Antibody Fv variants against VapC24

A glutamate on a surface helix, next to a run of small and aliphatic side chains, marked this site on ribonuclease VapC24 from Mycobacterium tuberculosis. All structures and binding outcomes described here were computed, and none was measured in an assay.

Target sequence: MLSIDTNILLYAQNRDCPEHDAAAAFLVECAGRADVAVCELVLMELYQLLRNPTVVTRPLEGPEAAEVCQTFRRNRRWALLENAPVMNEVWVLAATPRIARRRLFDARLALTLRHHGVDEFATRNINGFTDFGFSRVWDPITSDG

Starting Fv: VH: QVQLQESGPGLVKPSETLSLTCTVSGFSVSDYAWHWVRQAPGKGLEWLGVISFNGITYYNTPFTSRLTISVDTSKNQFSLKLSSVTAADTAVYYCARLAIYSDTHWGQGTLVTVSS VL: EIVLTQSPDFQSVTPKEKVTITCRASQSVGSRLHWYQQKPDQSPKLLIKHASTLESGIPSRFSGSGSGTDFTLTINSLEAEDAATYYCQQLRSLPYTFGQGTKLEIK

Here is the predicted structure of the unmutated complex.
């Protein structure tokens, strides 16, 4: 089962970035697959990024950003993944000396995906996700897949 | 088995809107991404755009102001409208499902002539 | 957008000969490239998917190779029914683009 990170979804929505055309092609390709899952943690982050003028040149208003996220949630072929009981493991990781602050949020997402049986993960941040037991972590914008 | 069939007027007057419908059999139109491609007489293939399963559309740059692709889930169809047509829009129009990691399907194509 | 340039534009060929058609991309497409055959008044027919995978029902005399920017379609022993126009298509980036076509005729 494949899941898709926030950065890929953001690029596919953001026509003002150079990654748009490849990210959009990847999502079009995923439309034919029945083994894709999208996590609510990813959609919540997408909502925030689409509204953030530091991240996107043309930020969306709340209703528009919510509608973008809802289009992914209404896909009847894709699984929609909720949270999972992974926070004890996240807090063990949090005690790692000199851990980057962002690392905890990536760990929560990765552990949540693994709990739900996701074994392949498409992301721009390959290095952030290689240590969580995915059989495959790759960047569909720069790689064949 | 997936089948795609284009339908619509074969003759359109200049400055009017070209309108075509693709009827999908064998699968739900909501389950895949659907493409339009055209081919002018004696010329190569030109990708026009796609509508994805979630209603998101992507249009080829020359067509962004004139092209609309939409879905009618109740009829299991998707449609193309191309406004302000000229003789340069005379072509065979194909509906298609284009993919690397899943099946590719093409309709039979329908010739649309733009003429006074 | 990614431009695909095919070579040659046209070739007159003798049955049973080996035919090679090339497709060069202006940017890397990885292996996300299809080859089609199109006969007059017909839809494009998929021959080779994902650069090198033979589509079900296509004769084994057809093969594809390459990755990145340089791709080749090969017909090892040409048959009369192979007279057609051949197109490459990239599926790496939107807009999807096609090569200009290569027309094969039988001598």
């Amino acid at each position: 089962m494949l899941s898709i990170d926030t950065n890929i979804l953001l690029y596919a929505q953001n026509r003002d970035c150079p990654e748009h055309d490849a990210a959009a092609a990847f999502l079009v390709e995923c439309a034919g697959r029945a083994d894709v899952a999208v996590c609510e943690l990813v959609l919540m982050e997408l909502y925030q990024l689409l509204r953030n003028p530091t991240v996107v040149t043309r930020p969306l208003e709340g209703p528009e950003a919510a509608e973008v996220c809802q289009t992914f949630r209404r896909n009847r072929r894709w699984a929609l993944l909720e949270n999972a009981p992974v926070m004890n493991e996240v807090w063990v990781l949090a005690a790692t000396p000199r851990i980057a602050r962002r690392r905890l949020f990536d760990a929560r997402l990765a552990l949540t995906l693994r709990h739900h049986g996701v074994d392949e993960f498409a992301t721009r941040n390959i290095n952030g996700f290689t240590d969580f037991g995915f059989s495959r972590v790759w960047d569909p914008i720069t790689s064949d897949g | 088995q997936v089948q795609l069939q284009e339908s619509g007027p074969g003759l359109v007057k200049p400055s009017e809107t070209l309108s075509l419908t693709c009827t999908v059999s064998g699968f739900s139109v909501s389950d895949y991404a659907w493409h339009w491609v055209r081919q002018a007489p004696g010329k190569g293939l030109e990708w026009l755009g796609v509508i994805s399963f979630n209603g998101i559309t992507y249009y080829n740059t020359p067509f962004t102001s004139r092209l609309t692709i939409s879905v009618d889930t109740s009829k299991n169809q998707f449609s193309l409208k191309l406004s302000s047509v000229t003789a340069a829009d005379t072509a065979v129009y194909y509906c298609a499902r284009l993919a690397i990691y899943s099946d590719t399907h093409w309709g039979q194509g329908t010739l649309v002539t733009v003429s006074s | 957008e990614i431009v695909l340039t095919q070579s040659p534009d046209f070739q007159s060929v003798t049955p049973k000969e080996k035919v090679t058609i090339t497709c060069r991309a202006s940017q890397s497409v990885g292996s996300r490239l299809h080859w089609y055959q199109q006969k007059p008044d017909q839809s494009p027919k998929l021959l080779i998917k994902h650069a090198s995978t033979l589509e079900s029902g296509i004769p084994s005399r057809f093969s594809g190779s390459g990755s990145g920017t340089d791709f080749t379609l090969t017909i090892n022993s040409l048959e009369a029914e192979d007279a057609a126009t051949y197109y490459c298509q990239q599926l790496r980036s939107l807009p999807y683009t096609f090569g200009q076509g290569t027309k094969l005729e039988i001598k």

Binder residues carry VH or VL and are numbered sequentially along each chain, while residues without a prefix belong to the target. At the start, the glutamate, E29, was hydrogen-bonded to the backbone of CDR-H3. CDR-H2 lay across V28 and A31, and VL reached D21 and the target's C-terminal tail.

1. VH F53L shortened a CDR-H2 side chain whose ring had rested against A31, N75 and W78. The substitution was predicted to be harmless but no help, and the start remained the best design so far. Leucine kept A31 and N75 and met R77 in place of W78, which suggested that an aromatic ring was not required.

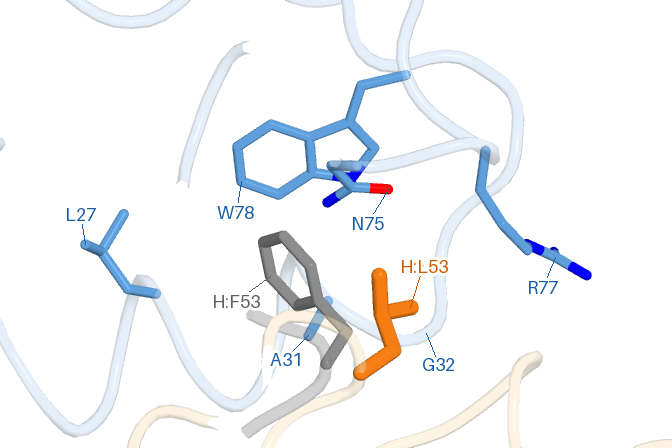
VH F53L near A31, N75, R77 and W78, with the old side chain in gray, the new one in orange and target residues in blue. The close-ups each come from a single predicted structure, whose polar contacts are dashed; the text goes by what most predictions agree on, which may be fewer bonds.

2. VH S52L + VH I56F enlarged two CDR-H2 residues, a serine that had grazed A31 and an isoleucine just within reach of Q13 and T71. Computed binding went up slightly, and both substitutions were carried forward. Leucine settled against L27 and V28, and phenylalanine against R15. Covering the nonpolar helix face was a plausible benefit, although this variant did not separate the two changes.

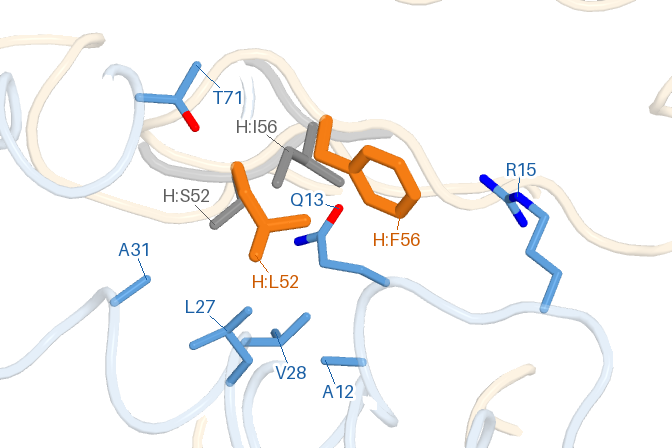
VH S52L + VH I56F with Q13, R15, L27, V28 and A31.

3. VH Y32H + VH Y101H + VL L94Y altered three loops. VH Y32 had touched G32 and R77, VH Y101 had lain against E29, and VL L94 had covered A24 and A25 while pairing backbones with D21. The variant ranked far lower and was dropped. The histidines lost the side-chain packing against R77 and E29, while the new tyrosine extended to V28, which VH V50 no longer touched. Either lost packing or crowding on the helix could have been responsible.

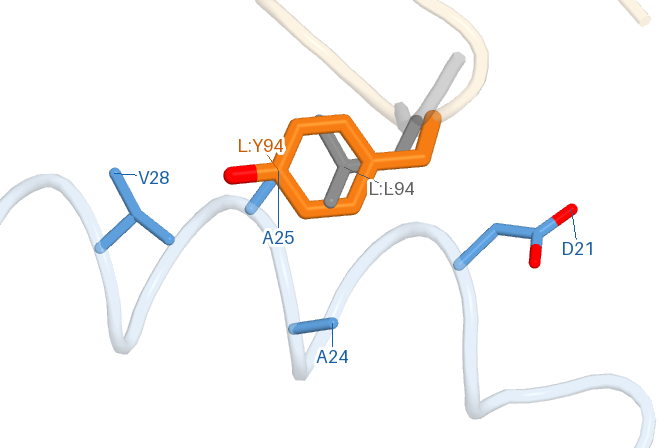
VL L94Y with D21, A24, A25 and V28.

4. VH A99K put a long, basic side chain in CDR-H3, where alanine had only brushed E29. It was expected to enhance affinity and joined the best design so far. Lysine hydrogen-bonded to the backbone of E29 and A31, and VH D31 gained a backbone hydrogen bond with G32. No salt bridge appeared, so the likely attraction was the carbonyl oxygens at the helix's C-terminal end, which suit a positively charged donor.

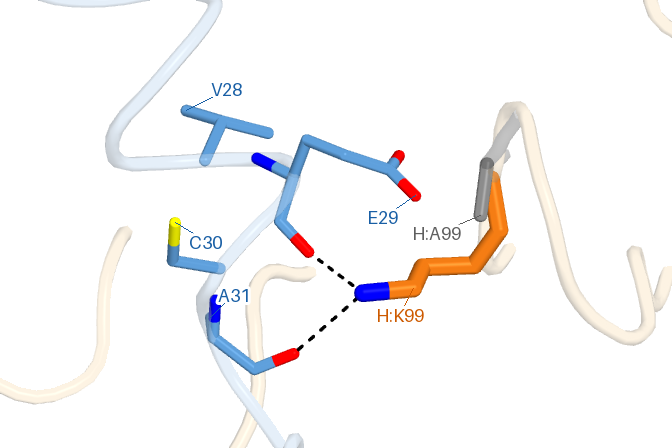
VH A99K with V28, E29, C30 and A31.

5. VH F56I + VH Y101S removed two aromatic rings. The phenylalanine had contacted R15, H20 and A24, and the tyrosine had touched and hydrogen-bonded to E29 and G145. Computed binding hardly moved, and neither change was kept. Isoleucine found F72, and serine hydrogen-bonded to E29, so the new contacts may have offset those lost.

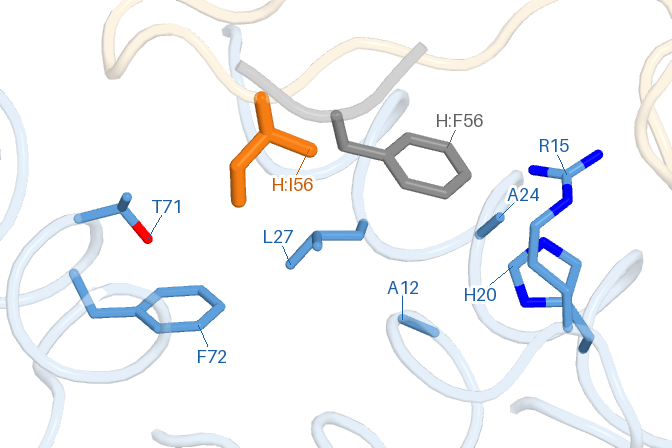
VH F56I with R15, H20, A24 and F72.

6. VH L52F enlarged the leucine lying on L27 and V28. The variant ranked level with the best design so far, and leucine stayed. The ring kept both contacts and also reached A31 and W78. The patch apparently had room for a larger hydrophobic group without rewarding it.

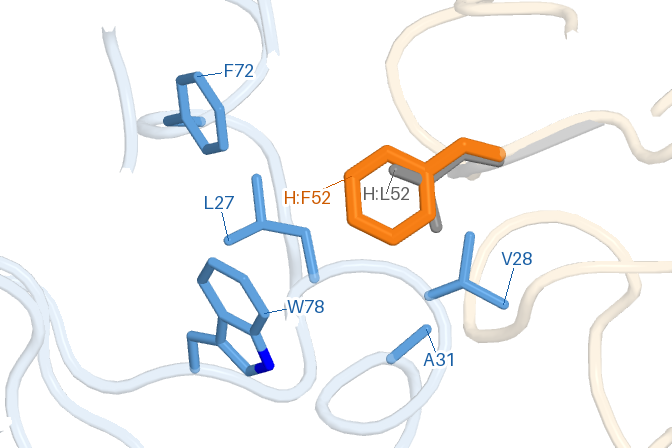
VH L52F with L27, V28, A31 and W78.

7. VH I100L moved the branch point of a residue that leaned on E29 and bonded to it through its own backbone. The change was predicted to be neutral and was not adopted. Leucine preserved both interactions, probably because a main-chain hydrogen bond depends little on which isomer carries it.

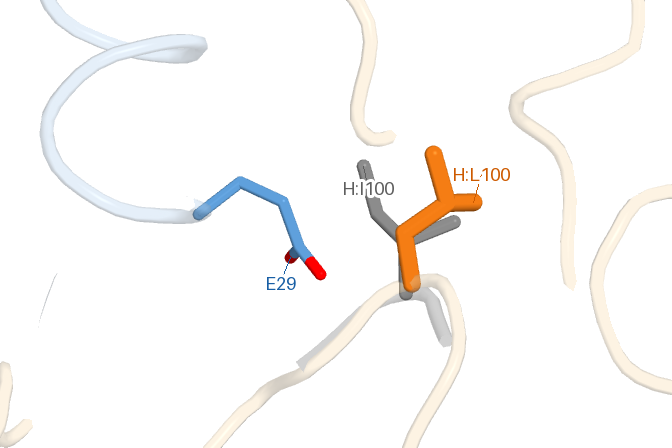
VH I100L beside E29.

8. VH Y32Q + VH Y58E + VH I100H made three positions more polar. VH Y32 had touched G32, VH Y58 had contacted H20 and hydrogen-bonded to D21, and VH I100 had rested on E29. The combination underperformed in silico and was set aside. Glutamate formed a salt bridge with R15 and a hydrogen bond with H20, but sat close to the negative D21. Glutamine made only marginal contact, and histidine kept just the backbone bond to E29. Repulsion and lost packing may together have outweighed the new bonds.

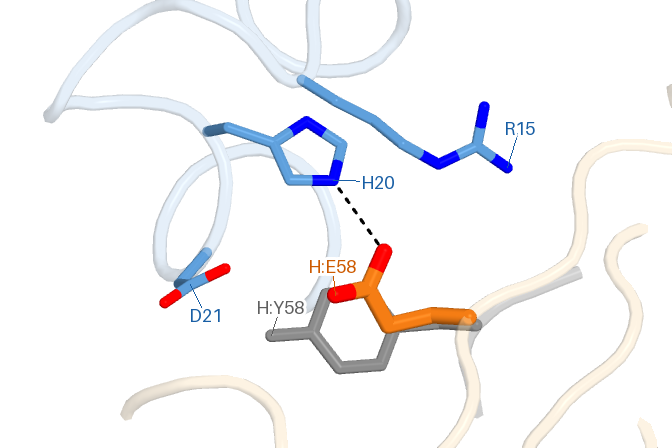
VH Y58E with R15, H20 and D21.

9. VH F56H placed a smaller, polar ring where phenylalanine had met R15, H20 and A24. Computed binding went down, so phenylalanine was retained. Histidine lay against Q13 and hydrogen-bonded to it, while the bonds from VH Y58 to D21 and from VH K99 to A31 disappeared. Since isoleucine had been tolerated in variant 5, polarity seemed a likelier cause than size.

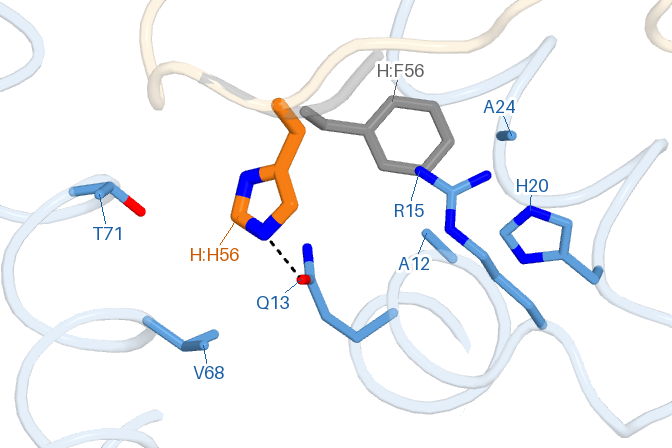
VH F56H with Q13, R15, H20 and A24.

10. VL R92H replaced a CDR-L3 arginine that donated a hydrogen bond to the backbone of I141. Predicted affinity was essentially unchanged, and arginine remained. Histidine made the same bond, implying that a donor mattered more here than a full positive charge.

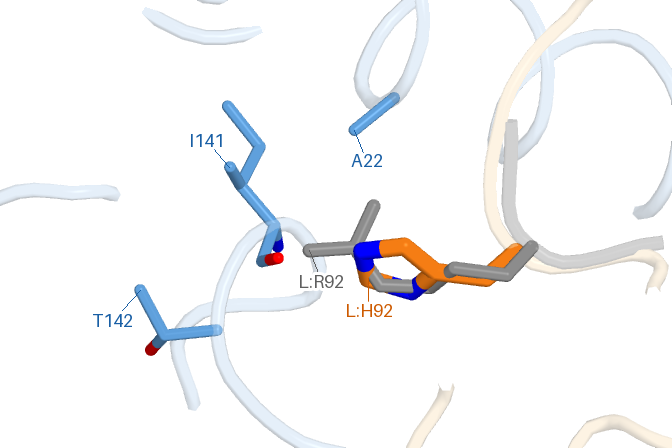
VL R92H with A22, I141 and T142.

11. VL R32K exchanged basic residues in CDR-L1, where arginine had formed a salt bridge with D144 and bonded to the backbone of P140 and S143. The variant performed about equally in silico and was not carried forward. Lysine scarcely reached those residues, and VL S31 lost its hydrogen bonds to D144. The contacts did not explain why these losses cost so little.

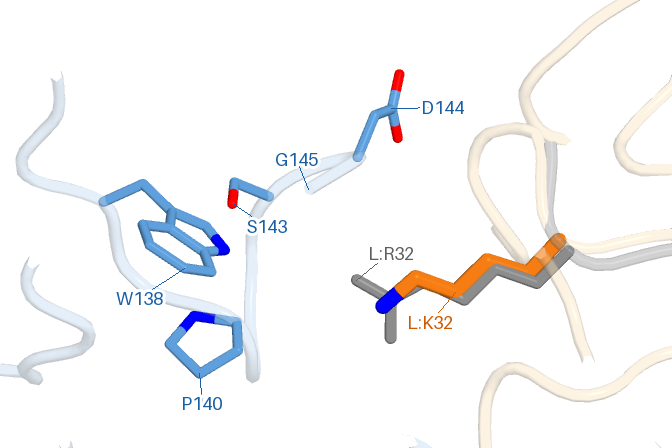
VL R32K with P140, S143 and D144.

12. VH Y101R + VL R92K + VL S93A changed the tyrosine on E29 and G145, the arginine bonded to I141 and the serine against D21. Together they were expected to reduce affinity, and the variant was discarded. VH R101 paired with D144 but gave up E29, and VL S31 lost its bonds to D144. VL K92 bonded to the backbone of P140 and I141, and VL A93 still touched D21. A looser hold on E29 was one possible cause, but no substitution could be singled out.

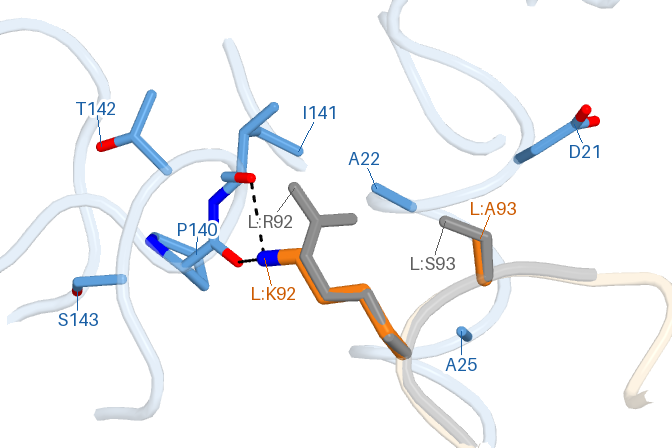
VL R92K + VL S93A with D21, P140 and I141.

13. VH F56I, now on its own, restored the starting residue in place of the ring on R15, H20 and A24. It was predicted to be harmless, with no gain, and the best design so far stood. Isoleucine contacted T71 instead. Either hydrophobic residue seemed to serve, hinting that VH S52L had mattered more in variant 2, though the background had since changed.

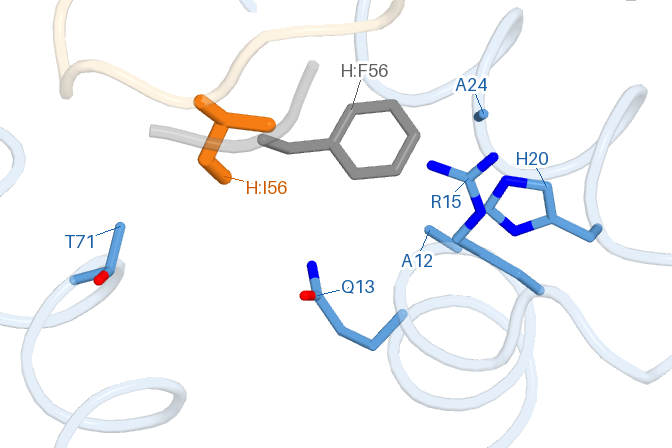
VH F56I with R15, H20, A24 and T71.

14. VH N54G + VH Y101R + VL R32K replaced an asparagine resting on T71, the tyrosine on E29 and G145, and the arginine holding P140, S143 and D144. This variant outperformed the best design so far in silico, and all three substitutions were kept. VH R101 and VL K32 both formed salt bridges with E29, the lysine still touched D144, and glycine lay almost clear of T71. Neither basic residue had paired with E29 in variants 11 and 12, so their effect probably depended on context. Glycine may also have helped by freeing the CDR-H2 backbone.

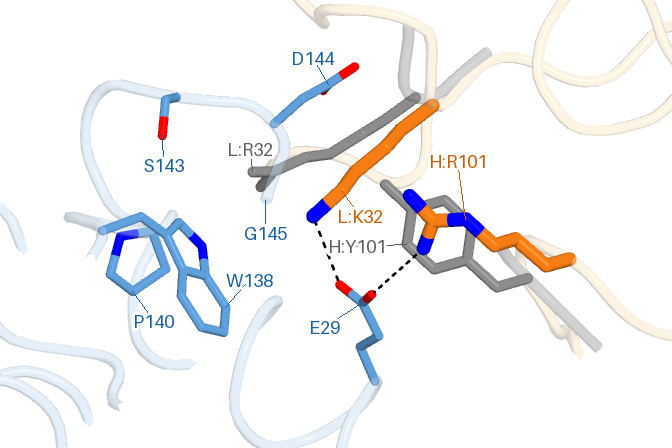
VH Y101R + VL R32K with E29, S143, D144 and G145.

15. VH F53P + VL G30L replaced the ring against A31, F72, N75 and W78 and a glycine at the edge of D144. The pair was predicted to be slightly helpful and was adopted. Leucine lay along T142, S143 and D144, while proline retained A31 and N75. Elsewhere, the VH G54 backbone bonded to R74, and VH R101 gained a salt bridge with D144. Better coverage of the tail or a stiffer CDR-H2 could account for the small gain.

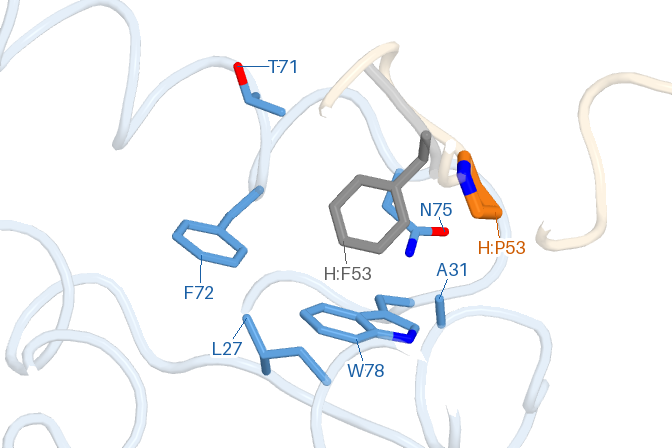
VH F53P with A31, F72, N75 and W78.

Variant 15 was the best design overall and ranked far higher than the start, with a confidently predicted interface. It carried VH S52L + VH F53P + VH N54G + VH I56F + VH A99K + VH Y101R + VL G30L + VL R32K.

Final Fv: VH: QVQLQESGPGLVKPSETLSLTCTVSGFSVSDYAWHWVRQAPGKGLEWLGVILPGGFTYYNTPFTSRLTISVDTSKNQFSLKLSSVTAADTAVYYCARLKIRSDTHWGQGTLVTVSS VL: EIVLTQSPDFQSVTPKEKVTITCRASQSVLSKLHWYQQKPDQSPKLLIKHASTLESGIPSRFSGSGSGTDFTLTINSLEAEDAATYYCQQLRSLPYTFGQGTKLEIK

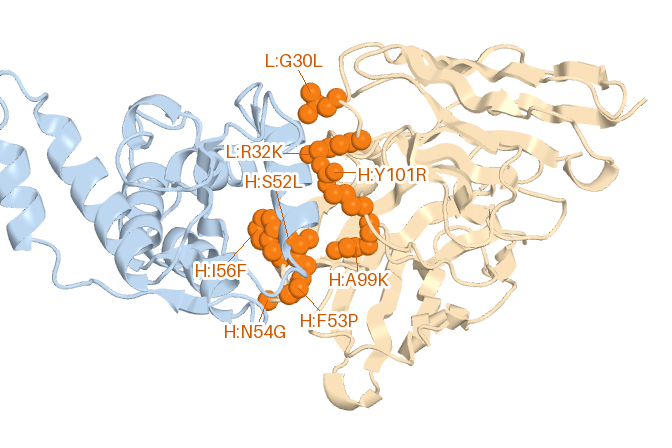
The whole final complex, with the target in pale blue, the binder in pale orange and side chains that differ from the start as orange spheres.

For this target, the predictions favored positive charge around E29 and D144. Lysine at VH 99 was the only substitution that helped on its own, although its bonds to the helix end were not among the final contacts. VL K32 and VH R101, which ended up paired with E29 and D144 respectively, were favored only in combination with each other and VH G54.

The rest of the interface called mainly for hydrophobic side chains: leucine or phenylalanine at VH 52 against L27, and phenylalanine or isoleucine at VH 56. Evidence from combined substitutions also supported tyrosine at VH 58 and leucine at VL 94 over the helix, and more weakly leucine at VL 30 along the tail. VH 53 needed no aromatic ring, VH 100 accepted isoleucine or leucine, and either arginine or histidine served as the donor at VL 92. The predictions argued against histidine at VH 56 and, less certainly because they came in groups, against an acid at VH 58 near D21, a bulky ring at VL 94, and histidine or glutamine substitutions that gave up packing at VH 32, VH 100 or VH 101.